The target is shikimate kinase from Psychroflexus, an enzyme of the pathway that leads to the aromatic amino acids.

Target sequence: MKLVLLGYMGVGKSTLGKLIAKTFNIPFIDLDNYIENKEQLSISQLFELKGEIYFRKVEAEALIEILSKNEDYVLSLGGGTPVYADNMKSIMEALDVTSVYVKLNLEELRDRLFQQKESRPVIAHLSSKSDFDDFLRKHLFERQQFYFMADHVLNVTGKTESVSLDELTSLLNQNT

Starting minibinder, 74 residues: SVMELKLGEMEEASEAYEAEIERIREKMEELKDEDPAFVKRLGEMEVDVKKGFAIFLKLFEYKVERYREALRRQ

Computed backbone of the complex, before any changes:
Amino acid sequence: MKLVLLGYMGVGKSTLGKLIAKTFNIPFIDLDNYIENKEQLSISQLFELKGEIYFRKVEAEALIEILSKNEDYVLSLGGGTPVYADNMKSIMEALDVTSVYVKLNLEELRDRLFQQKESRPVIAHLSSKSDFDDFLRKHLFERQQFYFMADHVLNVTGKTESVSLDELTSLLNQNT
Amino acid sequence: SVMELKLGEMEEASEAYEAEIERIREKMEELKDEDPAFVKRLGEMEVDVKKGFAIFLKLFEYKVERYREALRRQ
């Protein structure tokens, strides 16, 4: 089984990805961590020192490298990954790869991200809840059309991790 | 059926776009006499959300057709 999890930042893709990887006894890969290990720089350092064009190039290369593996895996993407470099096309065309959009409704996403904003460079500069809400809405609606290209949508709104894991497991057992 | 699930996904996503457009319009009406500059920016945001919705509908048609093609080959 080759599973790709995608969606907006803060929806819990990596947490769910680790749980499902354990359930199926297969490796878990976080794309951002993979890139950081390969480049020996943090994502922030890559943007600062080498620029966004370079980052998006190495992101696309890393994605294709992982998609080409023969072994099974769970891959968690960065929130921007599906938006750039035809990466969604690469995922859709990859053999035996299943993609899932982990979707959280806007209200719950906003509340979760506002609690975390200092740790997320994209939103750390926003000081008022109104500016944050406006940014989040704009940023999400610029990206979600790419997330909906995933093979499946898993709505995790109002669900515990256990319920979300059970639903994802059931979805994968029915469709693979 | 799987086609019913795909149509449900489209309906949910369409509802999200429509709700955001309505939210923007309601906010524009609320603020029309109080903050005209912000109302103008909300109008620009509404246009962008409508463009994203149109793109979504085209991409979703493509996704569904790829799925239908896969079923026909079974």

The site centers on a helical stretch of the target from D134 to M149, where hydrophobic F141, F148 and M149 lie among charged and polar residues. It extends along the following loop and strand to N155 and takes in M92, K103 and N175.

All structures, gains and losses described here are computational estimates, not measurements. Each step makes changes to the binder and compares the result with the reference, the best design so far, which is initially the starting sequence.

## Step 1: A13->Y + F56->Y

A13, on binder helix 1, rests against target F148, while F56, on helix 2, contacts target Q145 and F148. Due to these changes, the predicted interaction is severely undermined, and the reference stands. The variant has no reliable pose. Tyrosine may crowd F148, but the two changes cannot be separated.

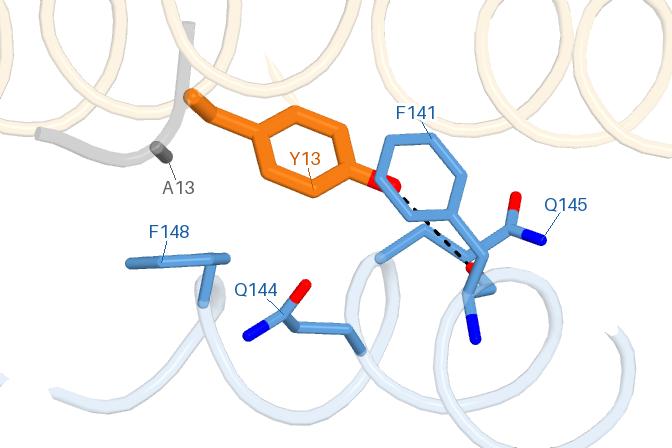
A13->Y near target F141, Q144, Q145 and F148, with the old side chain gray, the new one orange and target residues blue. Dashes in these pictures mark polar contacts in a single prediction; the text counts only contacts that most of the models share.

## Step 2: R23->Q

R23, on helix 1, lies against target R137, bringing two positive charges together. The sequence containing R23->Q is predicted to bind far more loosely and is dropped. Its placement is uncertain. Arginine's packing may be worth more than the repulsion costs.

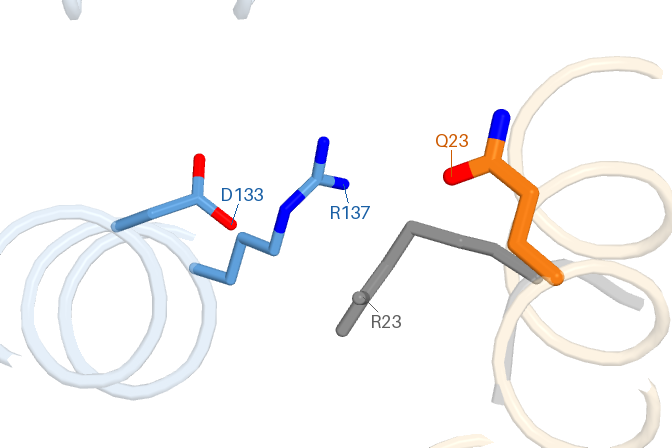
R23->Q overlaid on the reference pose, near target D133 and R137.

## Step 3: L59->S

L59, on helix 2, contacts target M149. In predicted binding, this substitution underperforms the reference, which is retained. No dependable pose emerges. Serine is probably too small and polar to cover the methionine.

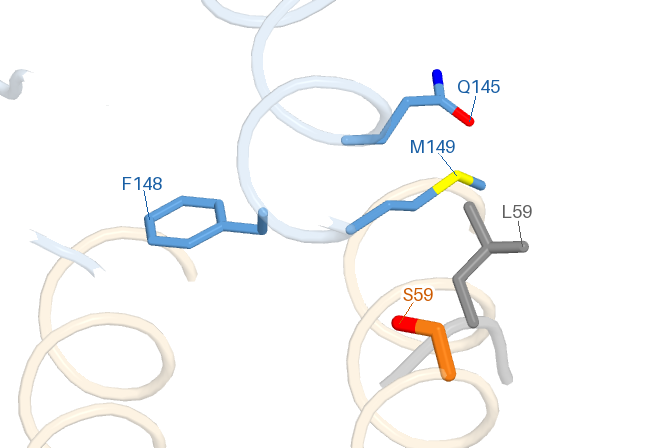
L59->S beside target Q145, F148 and M149.

## Step 4: R23->D + R66->M

R23 leans on target R137, and R66, on helix 2, touches target M92 and hydrogen-bonds to its backbone. My read on the pair: a large expected loss in affinity, so neither is kept. Aspartate could in principle pair with R137, but no trustworthy pose supports this. Lost packing or the missing hydrogen-bond donor could be responsible.

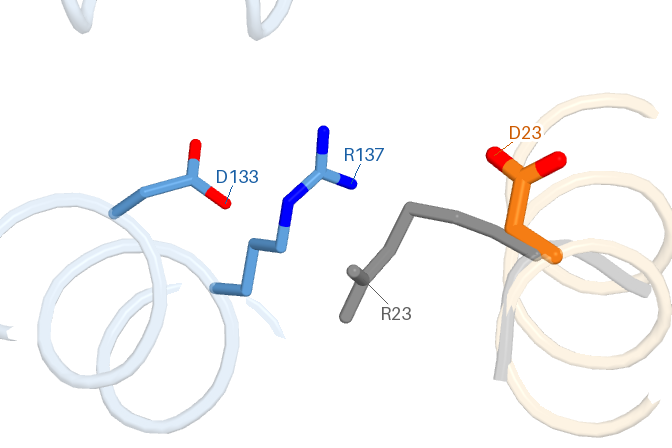
R23->D overlaid on the reference pose, near target D133 and R137.

## Step 5: A16->Y + Y62->F

A16, on helix 1, grazes target F141, and Y62, on helix 2, sits against target M92. Set against the reference, the variant shows far inferior modelled binding and is discarded. Its contacts are unresolved. Added bulk at 16 and the missing hydroxyl at 62 are both plausible causes.

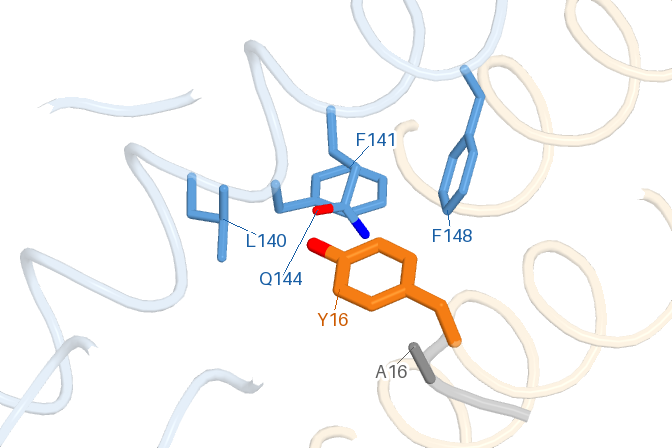
A16->Y among target L140, F141, Q144 and F148.

## Step 6: Y17->H

Y17, on helix 1, packs against target F141 and Q144. With this change, the computed interaction is greatly weakened, so tyrosine stays. The variant cannot be placed reliably. Histidine's smaller, more polar ring probably covers F141 less well.

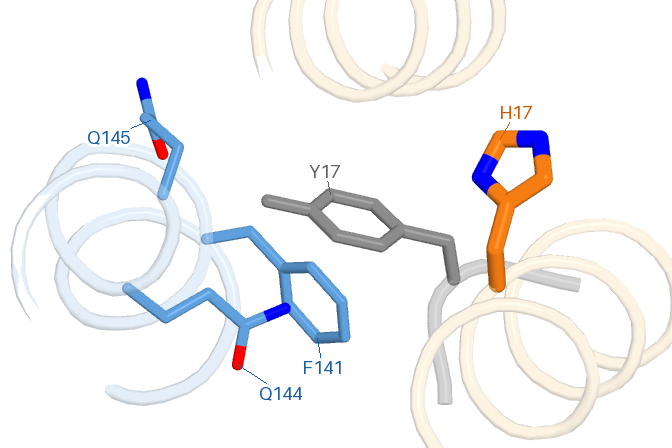
Y17->H overlaid on the reference pose, near target F141, Q144 and Q145.

## Step 7: A13->Y + I55->V

A13 faces target F148, and I55, on helix 2, brushes target Q145. The sequence containing both changes is expected to bind much more loosely and is set aside. Its pose is unclear. Two large losses now share A13->Y, suggesting limited room there, though that change is not tested alone.

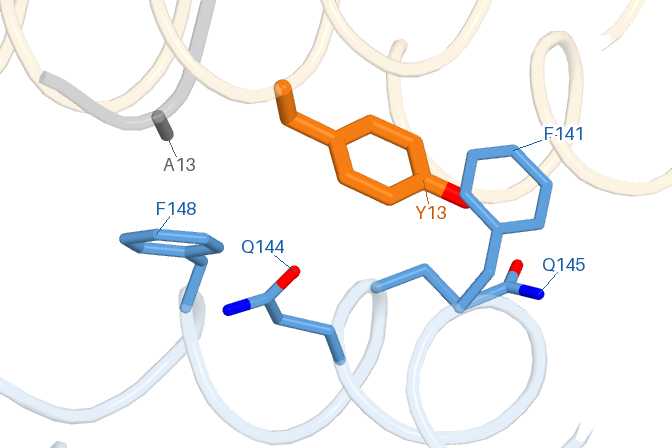
A13->Y beside target F141, Q144, Q145 and F148.

## Step 8: F56->L

The binder's F56 ring spans target Q145 and F148. The leucine variant's predicted standing is below the reference, and F56 remains. No firm pose results. Leucine preserves hydrophobicity but presumably cannot replace the flat aromatic face.

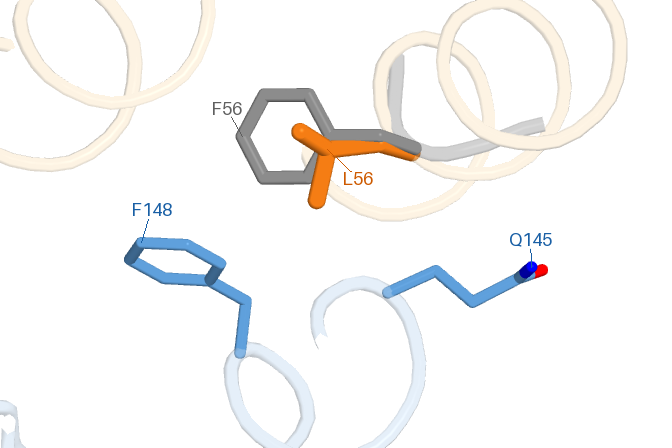
F56->L beside target Q145 and F148.

## Step 9: F56->Q

The same ring, against target Q145 and F148, now becomes an amide. I read this as a large predicted loss in affinity, and the reference holds. The binding geometry is again uncertain. A steeper fall than with leucine suggests that this position needs nonpolar surface.

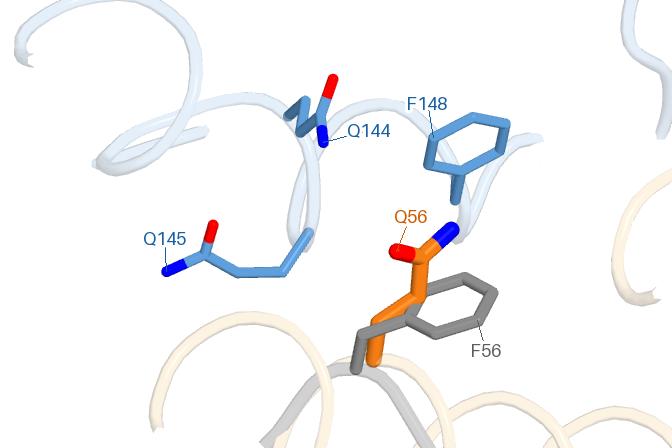
F56->Q overlaid on the reference pose, near target Q144, Q145 and F148.

## Step 10: F38->Y

F38, on helix 2, only just reaches target D134. Compared with the reference, the variant's computed binding is far superior, and it becomes the new reference. Y38 hydrogen-bonds to D134, while binder E20 loses its packing against target R137 but keeps their salt bridge. The added hydroxyl likely turns a marginal contact with a carboxylate into a polar anchor.

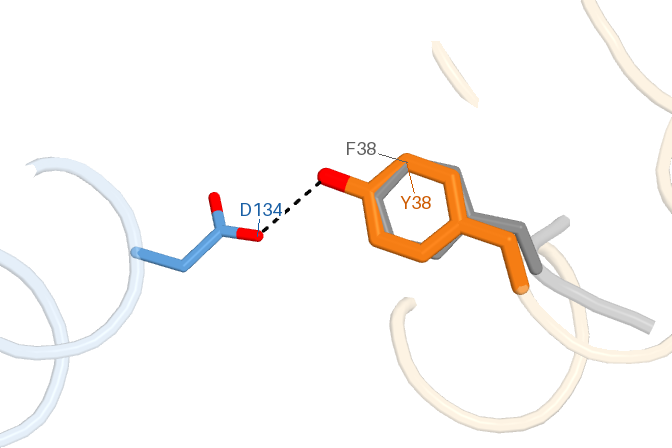
F38->Y beside target D134.

## Step 11: E9->Q + L59->V

E9, on helix 1, touches target V153, and L59 now contacts target Q145, F146 and M149. Due to these changes, the modelled interaction is badly undermined, and the pair is dropped. Q9 touches target H152 and V153, V59 retains only M149, and binder Y17 loses a hydrogen bond to target Q145. Either the lost charge or the reduced packing may matter.

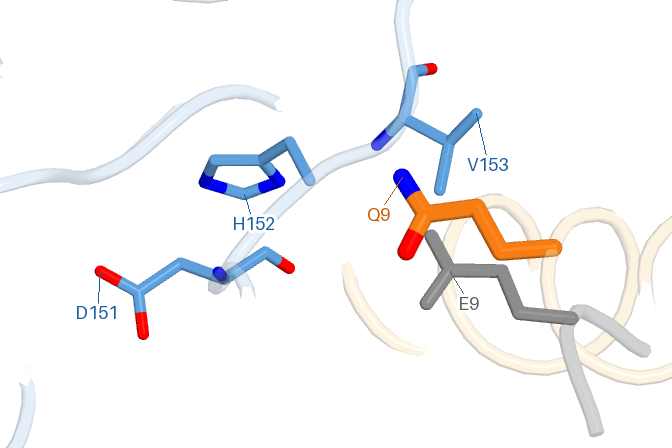
E9->Q near target D151, H152 and V153.

## Step 12: E20->I + F56->D

E20, on helix 1, forms a salt bridge with target R137 and touches F141, while F56 covers target Q145, F148 and M149. This sequence is predicted to bind far more loosely and is not kept. No credible pose is found. Removing a salt bridge and placing charge on a hydrophobic patch could each be costly.

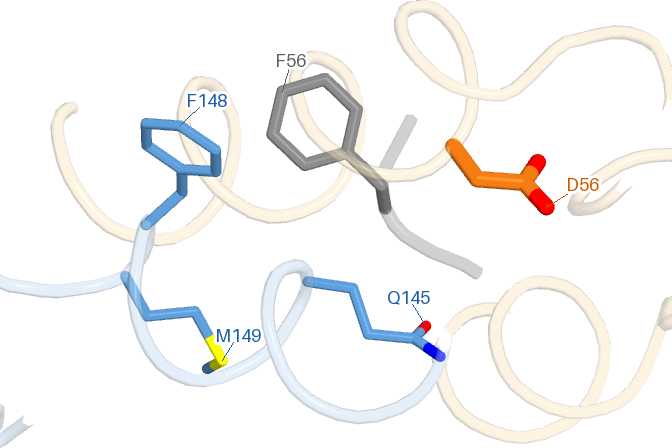
F56->D beside target Q145, F148 and M149.

## Step 13: L59->V

L59, against target Q145, F146 and M149, is shortened on its own. The variant underperforms the reference in computed binding, so leucine stays. V59 reaches only M149, and hydrogen bonds from binder Y17 and Y62 to target Q145 and E93 disappear. These losses apparently outweigh a new salt bridge from binder D48 to target K138. The larger drop in step 11 suggests that E9->Q has its own cost.

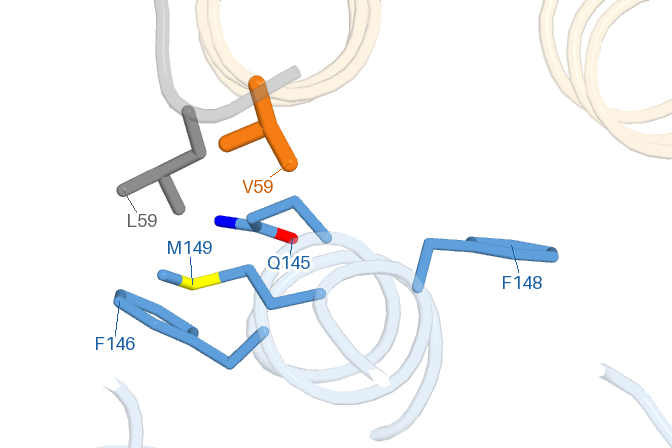
L59->V beside target Q145, F146, F148 and M149.

## Step 14: D48->A + L59->V

D48, on helix 2, sits near the like-charged target E142, and L59 contacts target Q145, F146 and M149. My read: a predicted gain in affinity, and both changes enter the reference. A48 nestles against target K138 and E142, and V59 against F148 and M149. Binder E9 gains a salt bridge to target K103. Since L59->V alone loses, the comparison points to D48->A, probably through relief of charge repulsion.

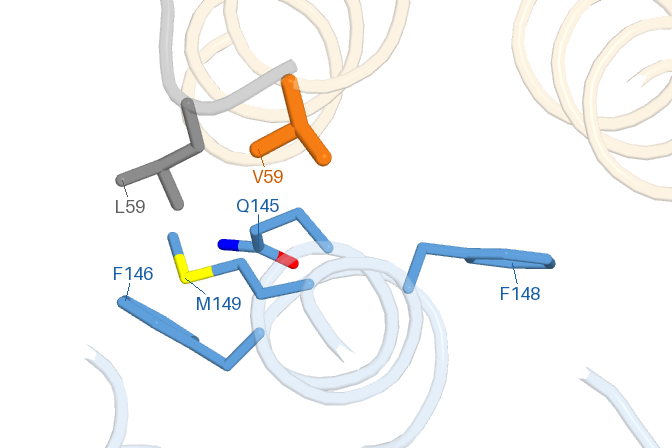
L59->V among target Q145, F146, F148 and M149.

## Step 15: V2->A + I55->G

V2, on helix 1, contacts target H152 and N175, and I55 now lies against target Q145. Set against the reference, the variant is superior in predicted binding and replaces it. Both smaller residues scarcely reach those partners, and binder Y17 loses a hydrogen bond to Q145. The contacts do not explain the gain, and neither change can be credited alone.

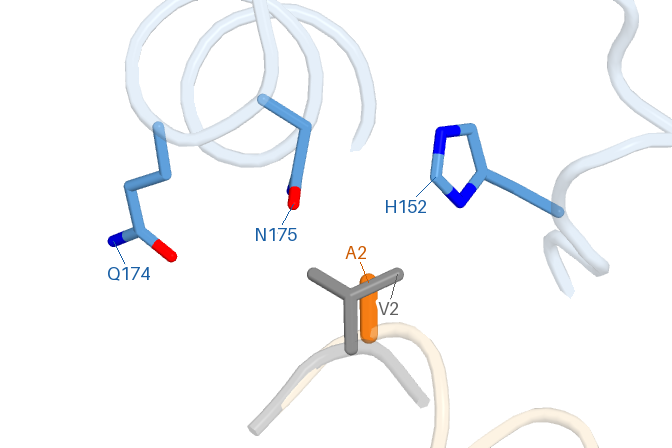
V2->A near target H152, Q174 and N175.

## Step 16: A2->L + Y17->E

A2 skims target H152 and N175, while Y17 contacts target F141 and Q144 and hydrogen-bonds to the F141 backbone. With these changes, the predicted interaction is sharply weakened, and the reference stands. Neither new residue keeps a consistent target contact. Losing the tyrosine is the likelier cause, given step 6, though L2 may contribute.

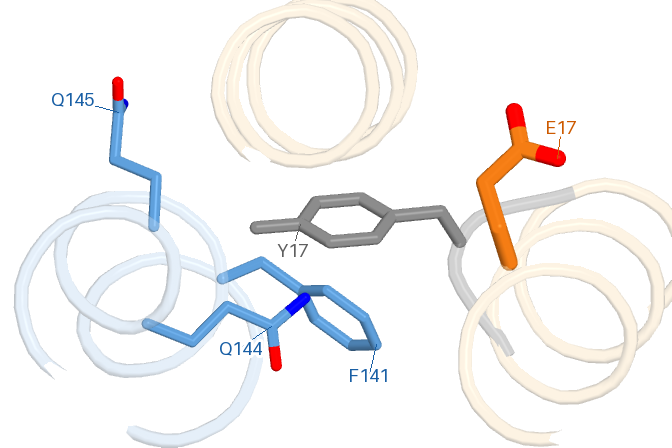
Y17->E beside target F141, Q144 and Q145.

## Step 17: V59->L

V59 rests on target F148 and M149. The sequence with leucine restored is expected to bind more loosely, so valine stays. L59 regains target Q145 and F146 but gives up F148, and binder K63 loses its hydrogen bond to the target M149 backbone. The preference is opposite to that in step 13, suggesting that the best size here depends on the other changes present.

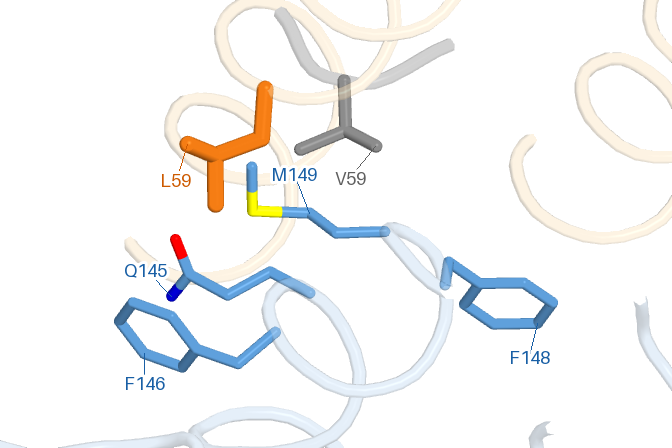
V59->L beside target Q145, F146, F148 and M149.

## What the target wants

The best design is the step 15 variant, V2->A + F38->Y + D48->A + I55->G + L59->V. It has a confidently modelled interface and is predicted to bind far better than the start.

Final sequence: SAMELKLGEMEEASEAYEAEIERIREKMEELKDEDPAYVKRLGEMEVAVKKGFAGFLKVFEYKVERYREALRRQ

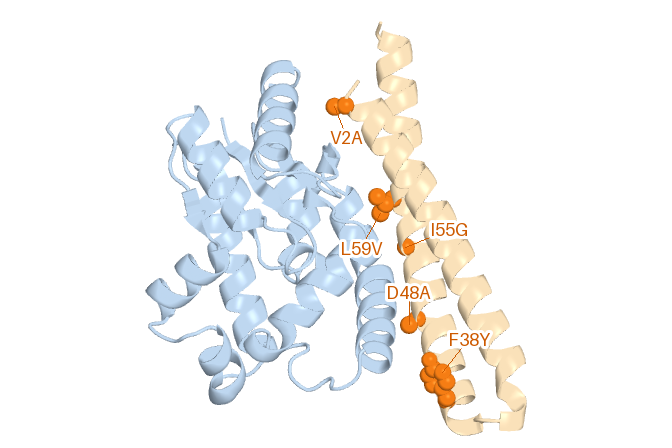
The final complex, with the target pale blue, the binder pale orange and side chains that differ from the start as orange spheres.

The predictions favor a hydrophobic center over target F141, F148 and M149. The binder supplies tyrosine at 17, phenylalanine at 56 and an aliphatic residue at 59, with valine preferred in the final setting. Alanines at 13 and 16 appear to suit the close approach to the target's rings, though that evidence comes from paired changes.

Around this center, they favor a tyrosine at 38 to hydrogen-bond with target D134, and a small neutral residue at 48 beside target E142. Binder E9 and E20 pair with target K103 and R137, and binder K6 and K63 hydrogen-bond to the target backbone. Small residues at 2 and 55 are favored together, for unclear reasons.

The predictions argue against polar replacements at 56 or 59, giving up the tyrosine at 17, and probably bulk at 13. They also caution against removing a like charge on sight: replacing D48 appears to help, whereas both variants that replace R23 fare far worse.